The surface covered by the binder was a patch of β-strands and adjoining loop, rich in arginine and serine, on an ATP-dependent zinc protease from Oceanospirillales. The sequence used may represent a single domain of that protein.

Target sequence: MTKPVLGYIEHITLPDFGIDCYAKVDTGACTSSLHADHIEPFKRNGERWVRFHVQFDNDHHTLNQVCEAPVVARRIIASSNGQRSSRYIIRTTLNAAGDSWPIEVSLSNRGSMKYPMLIGRKAIAGRFLVDVSQPADSLSDDSNND

Starting sequence of the 78-residue minibinder: QPHVIDFDFDFDDEFLDRLAELASQFKGVDFDITQDAKGRLEIEFDPNNAGDLGDEVIRFLFLIFRAILRYRRRRRRQ

Here is the predicted structure of the unmutated complex.
Amino acid sequence: MTKPVLGYIEHITLPDFGIDCYAKVDTGACTSSLHADHIEPFKRNGERWVRFHVQFDNDHHTLNQVCEAPVVARRIIASSNGQRSSRYIIRTTLNAAGDSWPIEVSLSNRGSMKYPMLIGRKAIAGRFLVDVSQPADSLSDDSNND
Amino acid sequence: QPHVIDFDFDFDDEFLDRLAELASQFKGVDFDITQDAKGRLEIEFDPNNAGDLGDEVIRFLFLIFRAILRYRRRRRRQ
Repeated sequence: MTKPVLGYIEHITLPDFGIDCYAKVDTGACTSSLHADHIEPFKRNGERWVRFHVQFDNDHHTLNQVCEAPVVARRIIASSNGQRSSRYIIRTTLNAAGDSWPIEVSLSNRGSMKYPMLIGRKAIAGRFLVDVSQPADSLSDDSNND
Repeated sequence: QPHVIDFDFDFDDEFLDRLAELASQFKGVDFDITQDAKGRLEIEFDPNNAGDLGDEVIRFLFLIFRAILRYRRRRRRQ
């Protein structure tokens, strides 16, 4: 049995949120990341939830979704250079490369980035081999502007 | 080498925001604060970049402990 090969850029969906986009596979990141803004925590029946907006507009697609999910964890990093970041982590189903499985996703503002989602090592470990020289079939050549 | 400190108490998001603000006052030390769905709090830090590690760590722990006590007192009043 051989693991399937995952390219550097992959078409994915997040069906819990109705999201359809291209994601960058980032083996330098442990946890996957999804662009979000207006991230607001709230309680539902005593449980921690988060409401967030996925608003992302570039050449490949337009995303404009309002989403809610239970909070799996909240992570706060206070960097030695005085910077800090706070991120909510959720669990959701990822559809990618013909497969479907649950992943943990960190929510952060990535509005200046080319891709709204990064797929990290935890999402793919033991499941895929990554060929960094191959984007998805539809994105196999950055010069394919026609 | 990183150190890990665990608290098993349900802290709200406002307190975690203030805790992160307190942690950012200790330049030269990276703090990674995680609270899971059950409310357990884990604080991880790497002292290798701090000049006066002992003093910085002790001050951070004192401020966290004081903040926890104030938070619990506020929750009891409400």

All structures were computed, and each mutation's effect was inferred from a model's assessment of the interface, not measured. Each trial was built on the best design so far, the baseline, and compared with it.

At the start, the binder's second strand lay alongside a target strand, with backbone hydrogen bonds running from binder Phe31, Ile33, Gln35 and Ala37 to target Ala78, Ile76, Arg74 and Val72, respectively. Binder Asp32 formed a salt bridge with target Arg75. From the binder's first helix, Leu16 and Asp17 met target Arg74, Ala20 rested against target Ile76, and Asp13 hydrogen-bonded to target Arg74 and Tyr88.

The first trial introduced F31I, and the variant was predicted to perform on par with the baseline. Binder Phe31, in the loop before the second strand, had formed a backbone hydrogen bond with target Ala78, and isoleucine kept it. Such a bond does not involve the side chain, which may explain why the ring was dispensable. A new hydrogen bond from binder Asn48 to target Ser80 brought no evident benefit, and the mutation was set aside.

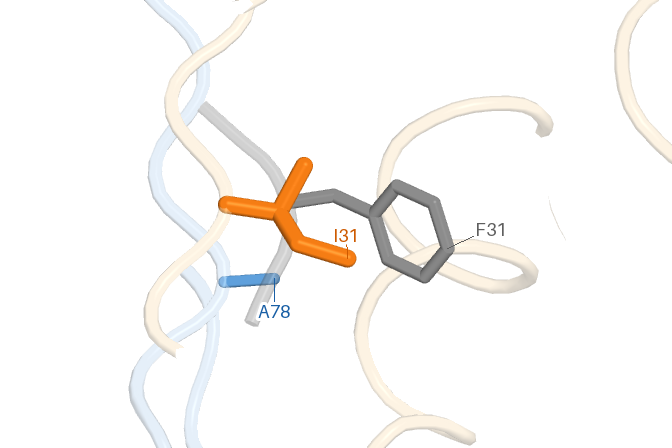
F31I beside target Ala78, with the old side chain in gray, the new one in orange and the target in blue. Dashes in these pictures mark polar contacts in a single prediction; the discussion ignores those that don't recur across predictions.

Under V29Y, predicted affinity held steady. Binder Val29, in the same loop, only grazed target Ala78, Ser79 and Ser80, and tyrosine did no more. The larger side chain apparently found nothing to grip, so valine stayed.

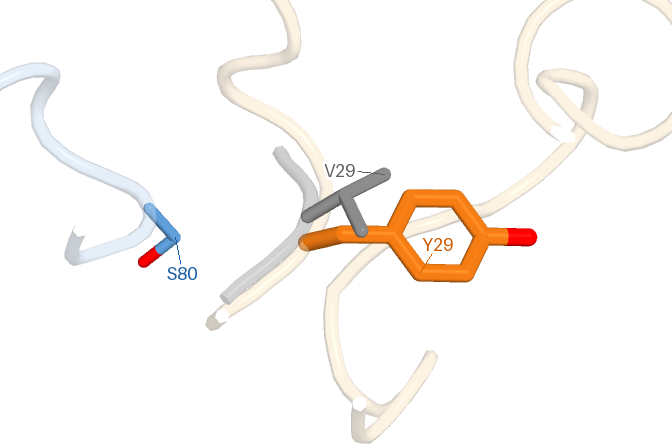
V29Y near target Ser80.

For the L16M variant, the computed strength of binding grew. Leu16, on the binder's first helix, had leaned against target Arg74, whereas methionine reached both Arg74 and Ile76. Its flexible, unbranched chain plausibly fitted better across the hydrocarbon stem of the arginine and the neighboring isoleucine.

Further along the helix, binder Leu19 now touched target Ile76, Ala20 touched target Ser85, and the backbone of Ala23 hydrogen-bonded to target Arg84. Hydrogen bonds from binder Asp30 to target Ser80, and from the backbone of binder Asp13 to target Arg74, were lost. L16M entered the baseline.

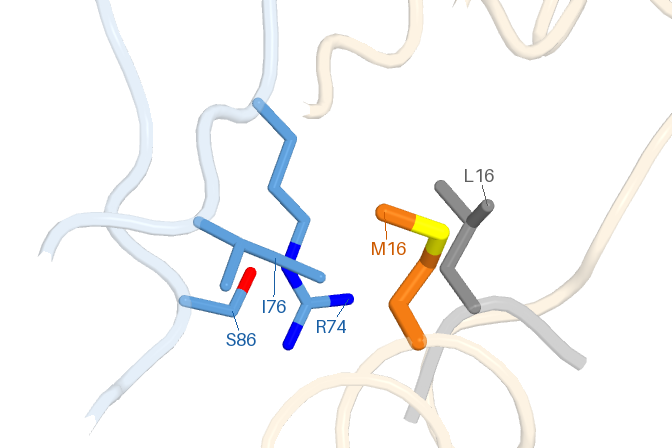
L16M with target Arg74, Ile76 and Ser86.

The next trial, Q35R, made the binder better at holding the target, according to the prediction. Gln35, in the binder's second strand, had contributed a backbone hydrogen bond to target Arg74. Arginine preserved it and also lay against that residue, although this brought its positive charge close to target Arg48. Arginines can stack despite their like charges, particularly with carboxylates nearby, and the added contact may have outweighed the repulsion.

Binder Asp17 gained a hydrogen bond to target Ser86. The salt bridges from binder Asp10 to target Lys43 and from binder Asp13 to target Arg74 disappeared, as did the contact of binder Thr34 with target Arg75. Q35R was carried forward.

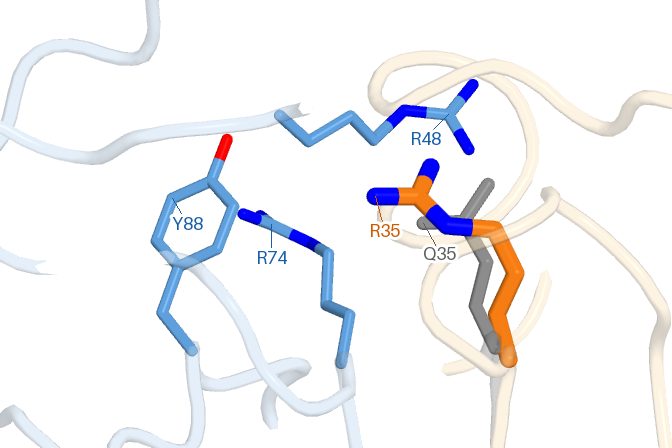
Q35R among target Arg48, Arg74 and Tyr88.

With R76A, the modelled complex was about as stable as before. Binder Arg76, in the second helix, had no consistent contact with the target, and neither did alanine, so little seemed to depend on this side chain. Binder Asp13 lost its close fit against target Tyr88 without apparent cost. The baseline was unchanged.

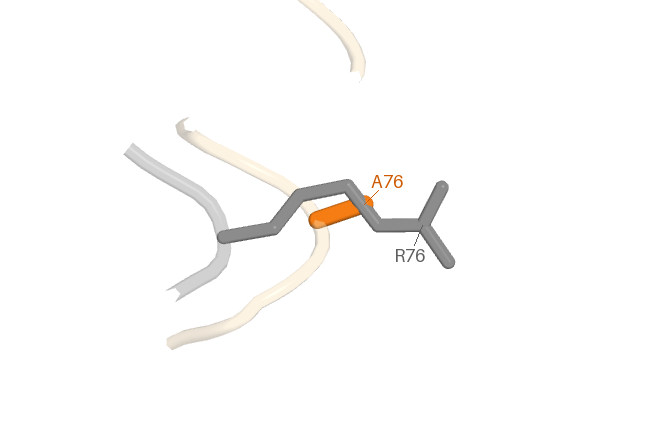
R76A, with no target residue near enough to appear.

The F31M+R35E variant was predicted to perform worse than the baseline. Binder Phe31 had by now only a marginal contact with target Arg84, and methionine made a backbone hydrogen bond to it. Glutamate at position 35 kept the strand pairing and replaced the like-charge encounter with salt bridges to target Arg48 and Arg74.

Other contacts shifted with it. Binder Asp13 traded packing against target Arg74 for a salt bridge, and the backbones of binder Phe11 and Asp36 gained hydrogen bonds, but binder Asp10 lost its salt bridge to target Arg48 and binder Asp17 lost its own to target Arg74. The glutamate may have competed with these aspartates, though this trial could not separate the two mutations. Neither was kept.

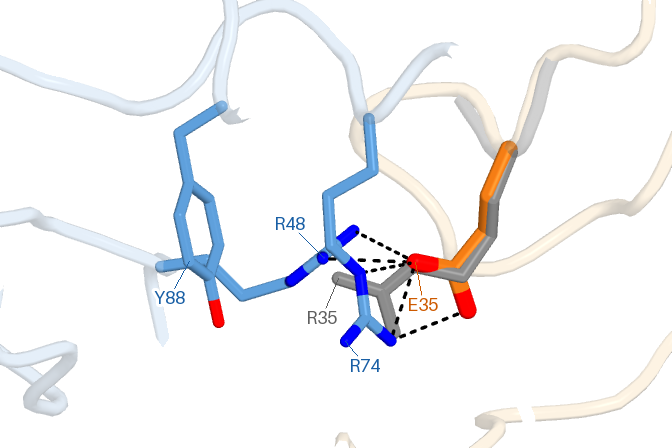
R35E with target Arg48, Arg74 and Tyr88.

Under K27P+L69R, computed affinity stayed about level. Lys27, in the loop after the binder's first helix, had rested against target Gly82, while proline merely brushed target Arg84. Binder position 69, in the second helix, made no lasting target contact as leucine or arginine. Binder Asp13 regained a salt bridge to target Arg74. The changes were either minor or mutually offsetting, and the pair was dropped.

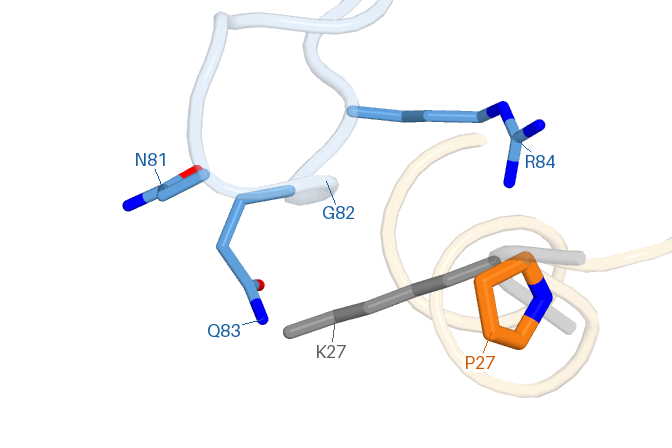
K27P beside target Asn81, Gly82, Gln83 and Arg84.

For M16Q+T34V, the predicted strength of binding shrank sharply. The model could no longer place the binder reliably, so no new contacts could be read. Binder Met16 had covered target Arg74 and Ile76, whereas Thr34, in the second strand, had only skimmed target Ala73, Arg74 and Arg75. A polar amide in place of methionine's hydrophobic chain was the likelier cause, but a contribution from T34V could not be excluded. Both were discarded.

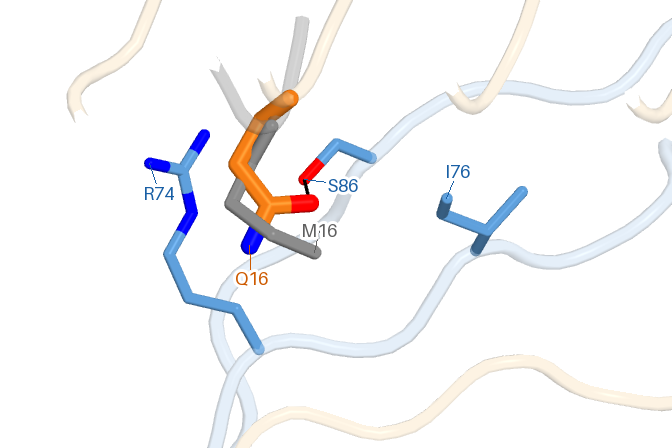
M16Q with target Arg74, Ile76 and Ser86.

According to the prediction, Q1G+S24N improved the binder's hold on the target. The binder's first residue made no persistent contact in either form. Ser24, late in the first helix, had hydrogen-bonded to the backbone of target Arg84, and asparagine retained that bond while also fitting against the residue. Binder Lys27 lost its contact with target Gly82. A slightly larger polar side chain at position 24 offered a reasonable explanation, although it was not tested alone. Both mutations joined the baseline.

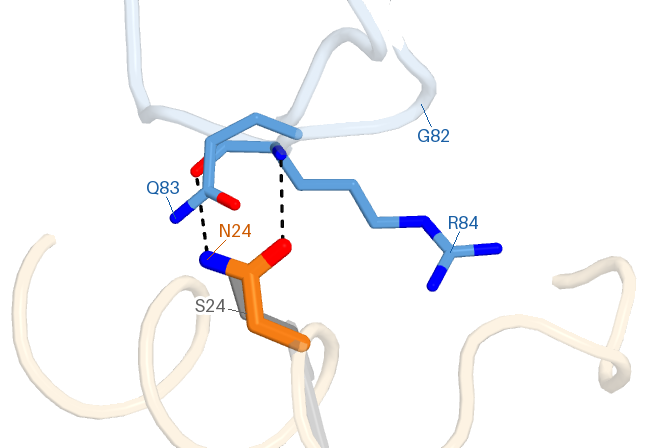
S24N beside target Gly82, Gln83 and Arg84.

With R35E alone, the complex was predicted to be much less stable. Binder Arg35 had sat close to the like charges of target Arg48 and Arg74. Glutamate again formed salt bridges with both, kept the strand pairing, and was accompanied by backbone hydrogen bonds from binder Phe11 and Asp36. Again the salt bridges from binder Asp10 to target Arg48 and from binder Asp17 to target Arg74 vanished, along with the packing of binder Asp13 against target Arg74.

This time the decline belonged to R35E. The target's arginines already had acidic partners, and another carboxylate apparently displaced them, a reminder that a charge must be judged together with its neighbors on the binder. Arg35 was retained.

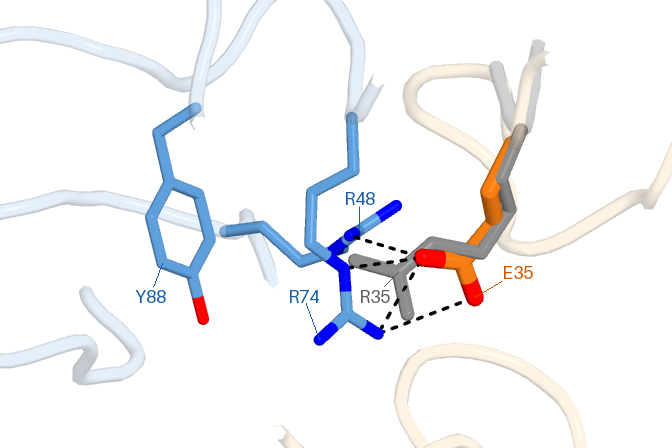
R35E among target Arg48, Arg74 and Tyr88.

The K27P variant performed about as well as the baseline in the prediction. In this background, binder Lys27 hydrogen-bonded to target Gln83 and, through its backbone, to target Arg84. Proline lost both bonds and kept only a glancing contact with Arg84. These bonds evidently contributed little, perhaps because water competes readily at the rim of an interface. Lysine remained.

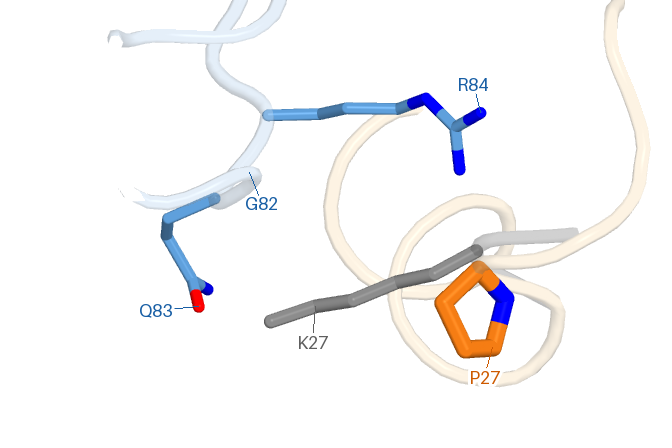
K27P with target Gly82, Gln83 and Arg84.

Under D30H, expected affinity was essentially unchanged. Binder Asp30, a loop residue, had stopped making regular target contacts, and histidine established none. Removing the negative charge seemed to matter little there, and the mutation was not adopted.

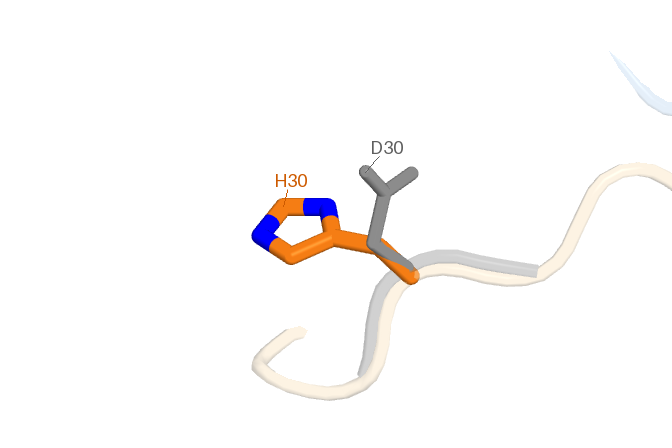
D30H, with no target residue within drawing range.

For L19P+K27Y, computed binding weakened greatly. No dependable arrangement of the complex emerged. Binder Leu19 had only lightly touched target Ile76, but it lay within the first helix, where proline removes a backbone hydrogen-bond donor and tends to cause a kink. Since the bonds from binder Lys27 to target Gln83 and Arg84 had already seemed expendable, helix disruption was the more probable cause, although the bulk of tyrosine might also have interfered. The pair was rejected.

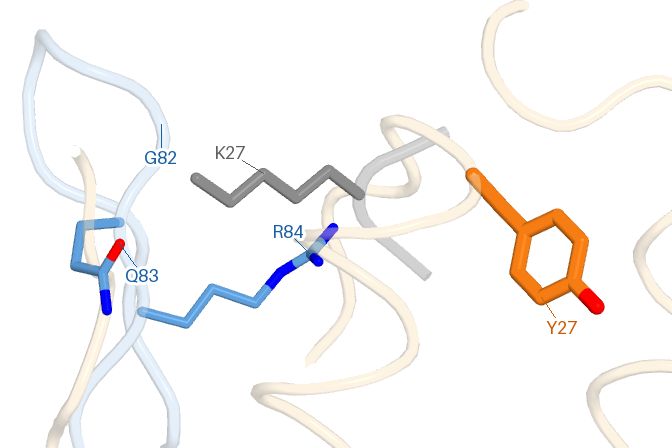
K27Y near target Gly82, Gln83 and Arg84, with the variant superimposed on the earlier design's pose.

According to the prediction, A20Q+N24R left the binder worse at holding the target. Glutamine preserved the contacts of binder Ala20 with target Ile76 and Ser85 and added a hydrogen bond to target Ser86, while binder Asp17 lost its bond to that serine. Arginine at position 24 still lay against target Arg84 but lacked asparagine's hydrogen bond to its backbone.

Binder Ala23 likewise lost its backbone bond to target Arg84, and binder Asp13 its packing against target Arg74. New contacts from binder Phe11, Ala23 and Phe31 did not compensate. The longer side chains may have shifted the helix, but their effects could not be separated, and neither was kept.

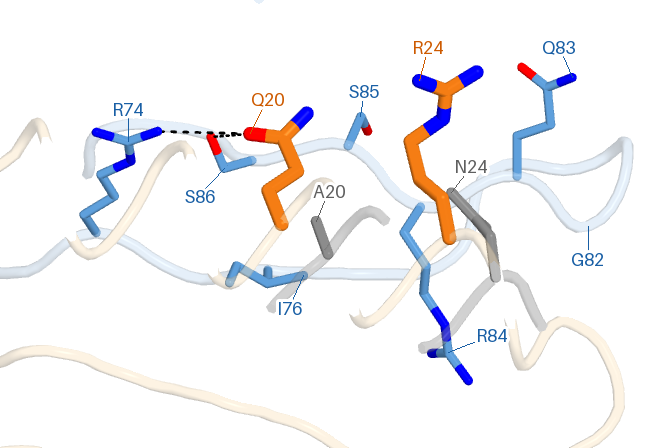
A20Q+N24R facing target Arg74, Ile76 and the stretch from Gly82 to Ser86.

With F11L, the modelled complex became far less stable. Binder Phe11, in the loop preceding the first helix, had made only fleeting contact with target Arg48, and leucine made no regular contact at all. So small a difference did not explain the result. The ring may have supported the binder's own structure, positioning Asp10 and Asp13. Phenylalanine stayed.

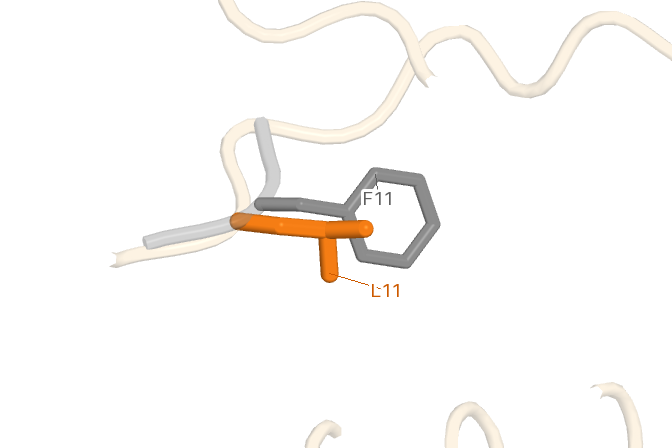
F11L, with no target residue close enough to be shown.

The E42R+I68V variant was predicted to outperform the baseline. Neither binder position 42, in the third strand, nor position 68, in the second helix, made a sustained target contact before or after. The contacts therefore offered no explanation, and any indirect effect through the binder's fold or charge could not be assigned to either mutation. Both were carried forward.

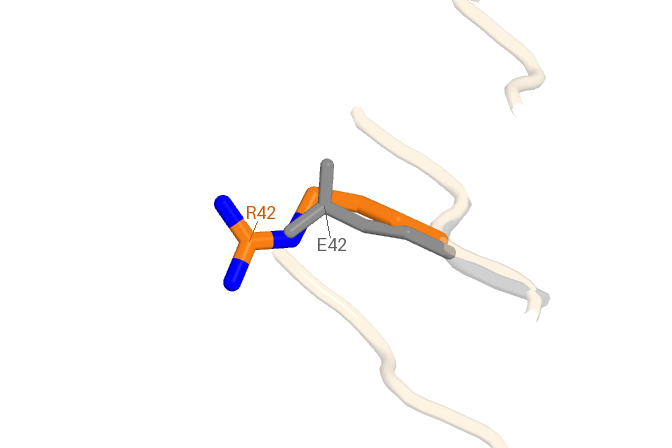
E42R, with no target residue in the immediate vicinity.

Under A20L+K27D, predicted affinity went down. Leucine extended the contacts of binder Ala20 from target Ile76 and Ser85 to Arg84. Aspartate gave up the hydrogen bonds of binder Lys27 to target Gln83 and Arg84, only grazing the latter. Binder Phe11, Asp13 and Arg35 gained contacts with target Arg48 or Arg74, but Asp13 again lost its packing against Arg74. As with glutamine, a larger residue at position 20 may have crowded the helix, though the accompanying mutation left this unproven. The baseline stood.

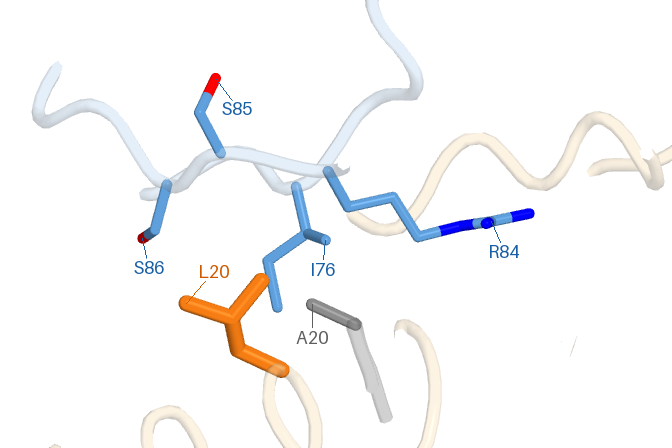
A20L with target Ile76, Arg84, Ser85 and Ser86.

The best design overall thus carried Q1G+L16M+S24N+Q35R+E42R+I68V. It was predicted to bind far better than the starting design, with a confidently modelled interface.

Final sequence: GPHVIDFDFDFDDEFMDRLAELANQFKGVDFDITRDAKGRLRIEFDPNNAGDLGDEVIRFLFLIFRAVLRYRRRRRRQ

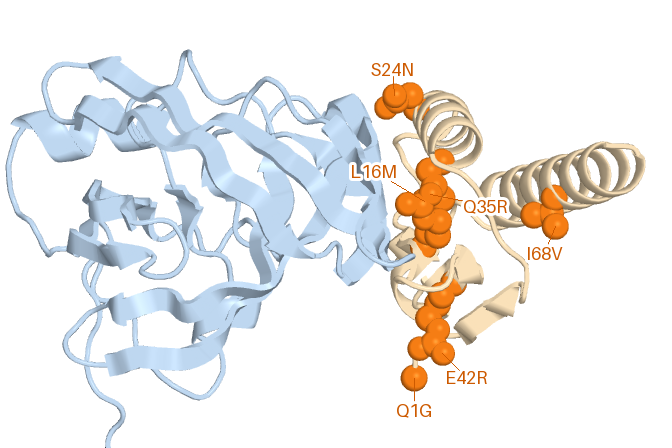
The final complex, with the target in pale blue, the binder in pale orange and the side chains that differ from the start as orange spheres.

For this target, the predictions favored a binder that paired a strand with the target's, through the backbones of Ile33, Arg35 and Ala37, and laid an intact helix over target Arg74, Ile76 and Arg84. On that helix they favored flexible, hydrophobic methionine at position 16 and, less certainly, small alanine at 20 and a compact hydrogen-bonding asparagine at 24. Binder Asp10, Asp17 and Asp32 supplied acidic partners for target Arg48, Arg74 and Arg75, respectively, and Asp13 met target Arg74 and Tyr88. Beside this acidic set, position 35 did best with arginine, and position 11 with phenylalanine despite its scant contact. Binder loop positions 27, 29, 30 and 31 tolerated the single substitutions tried.

The clearest changes to avoid were glutamate at 35 and leucine at 11. On the evidence of paired mutations only, the predictions also discouraged a polar residue at 16, proline within the first helix, and long or bulky side chains at 20 and 24.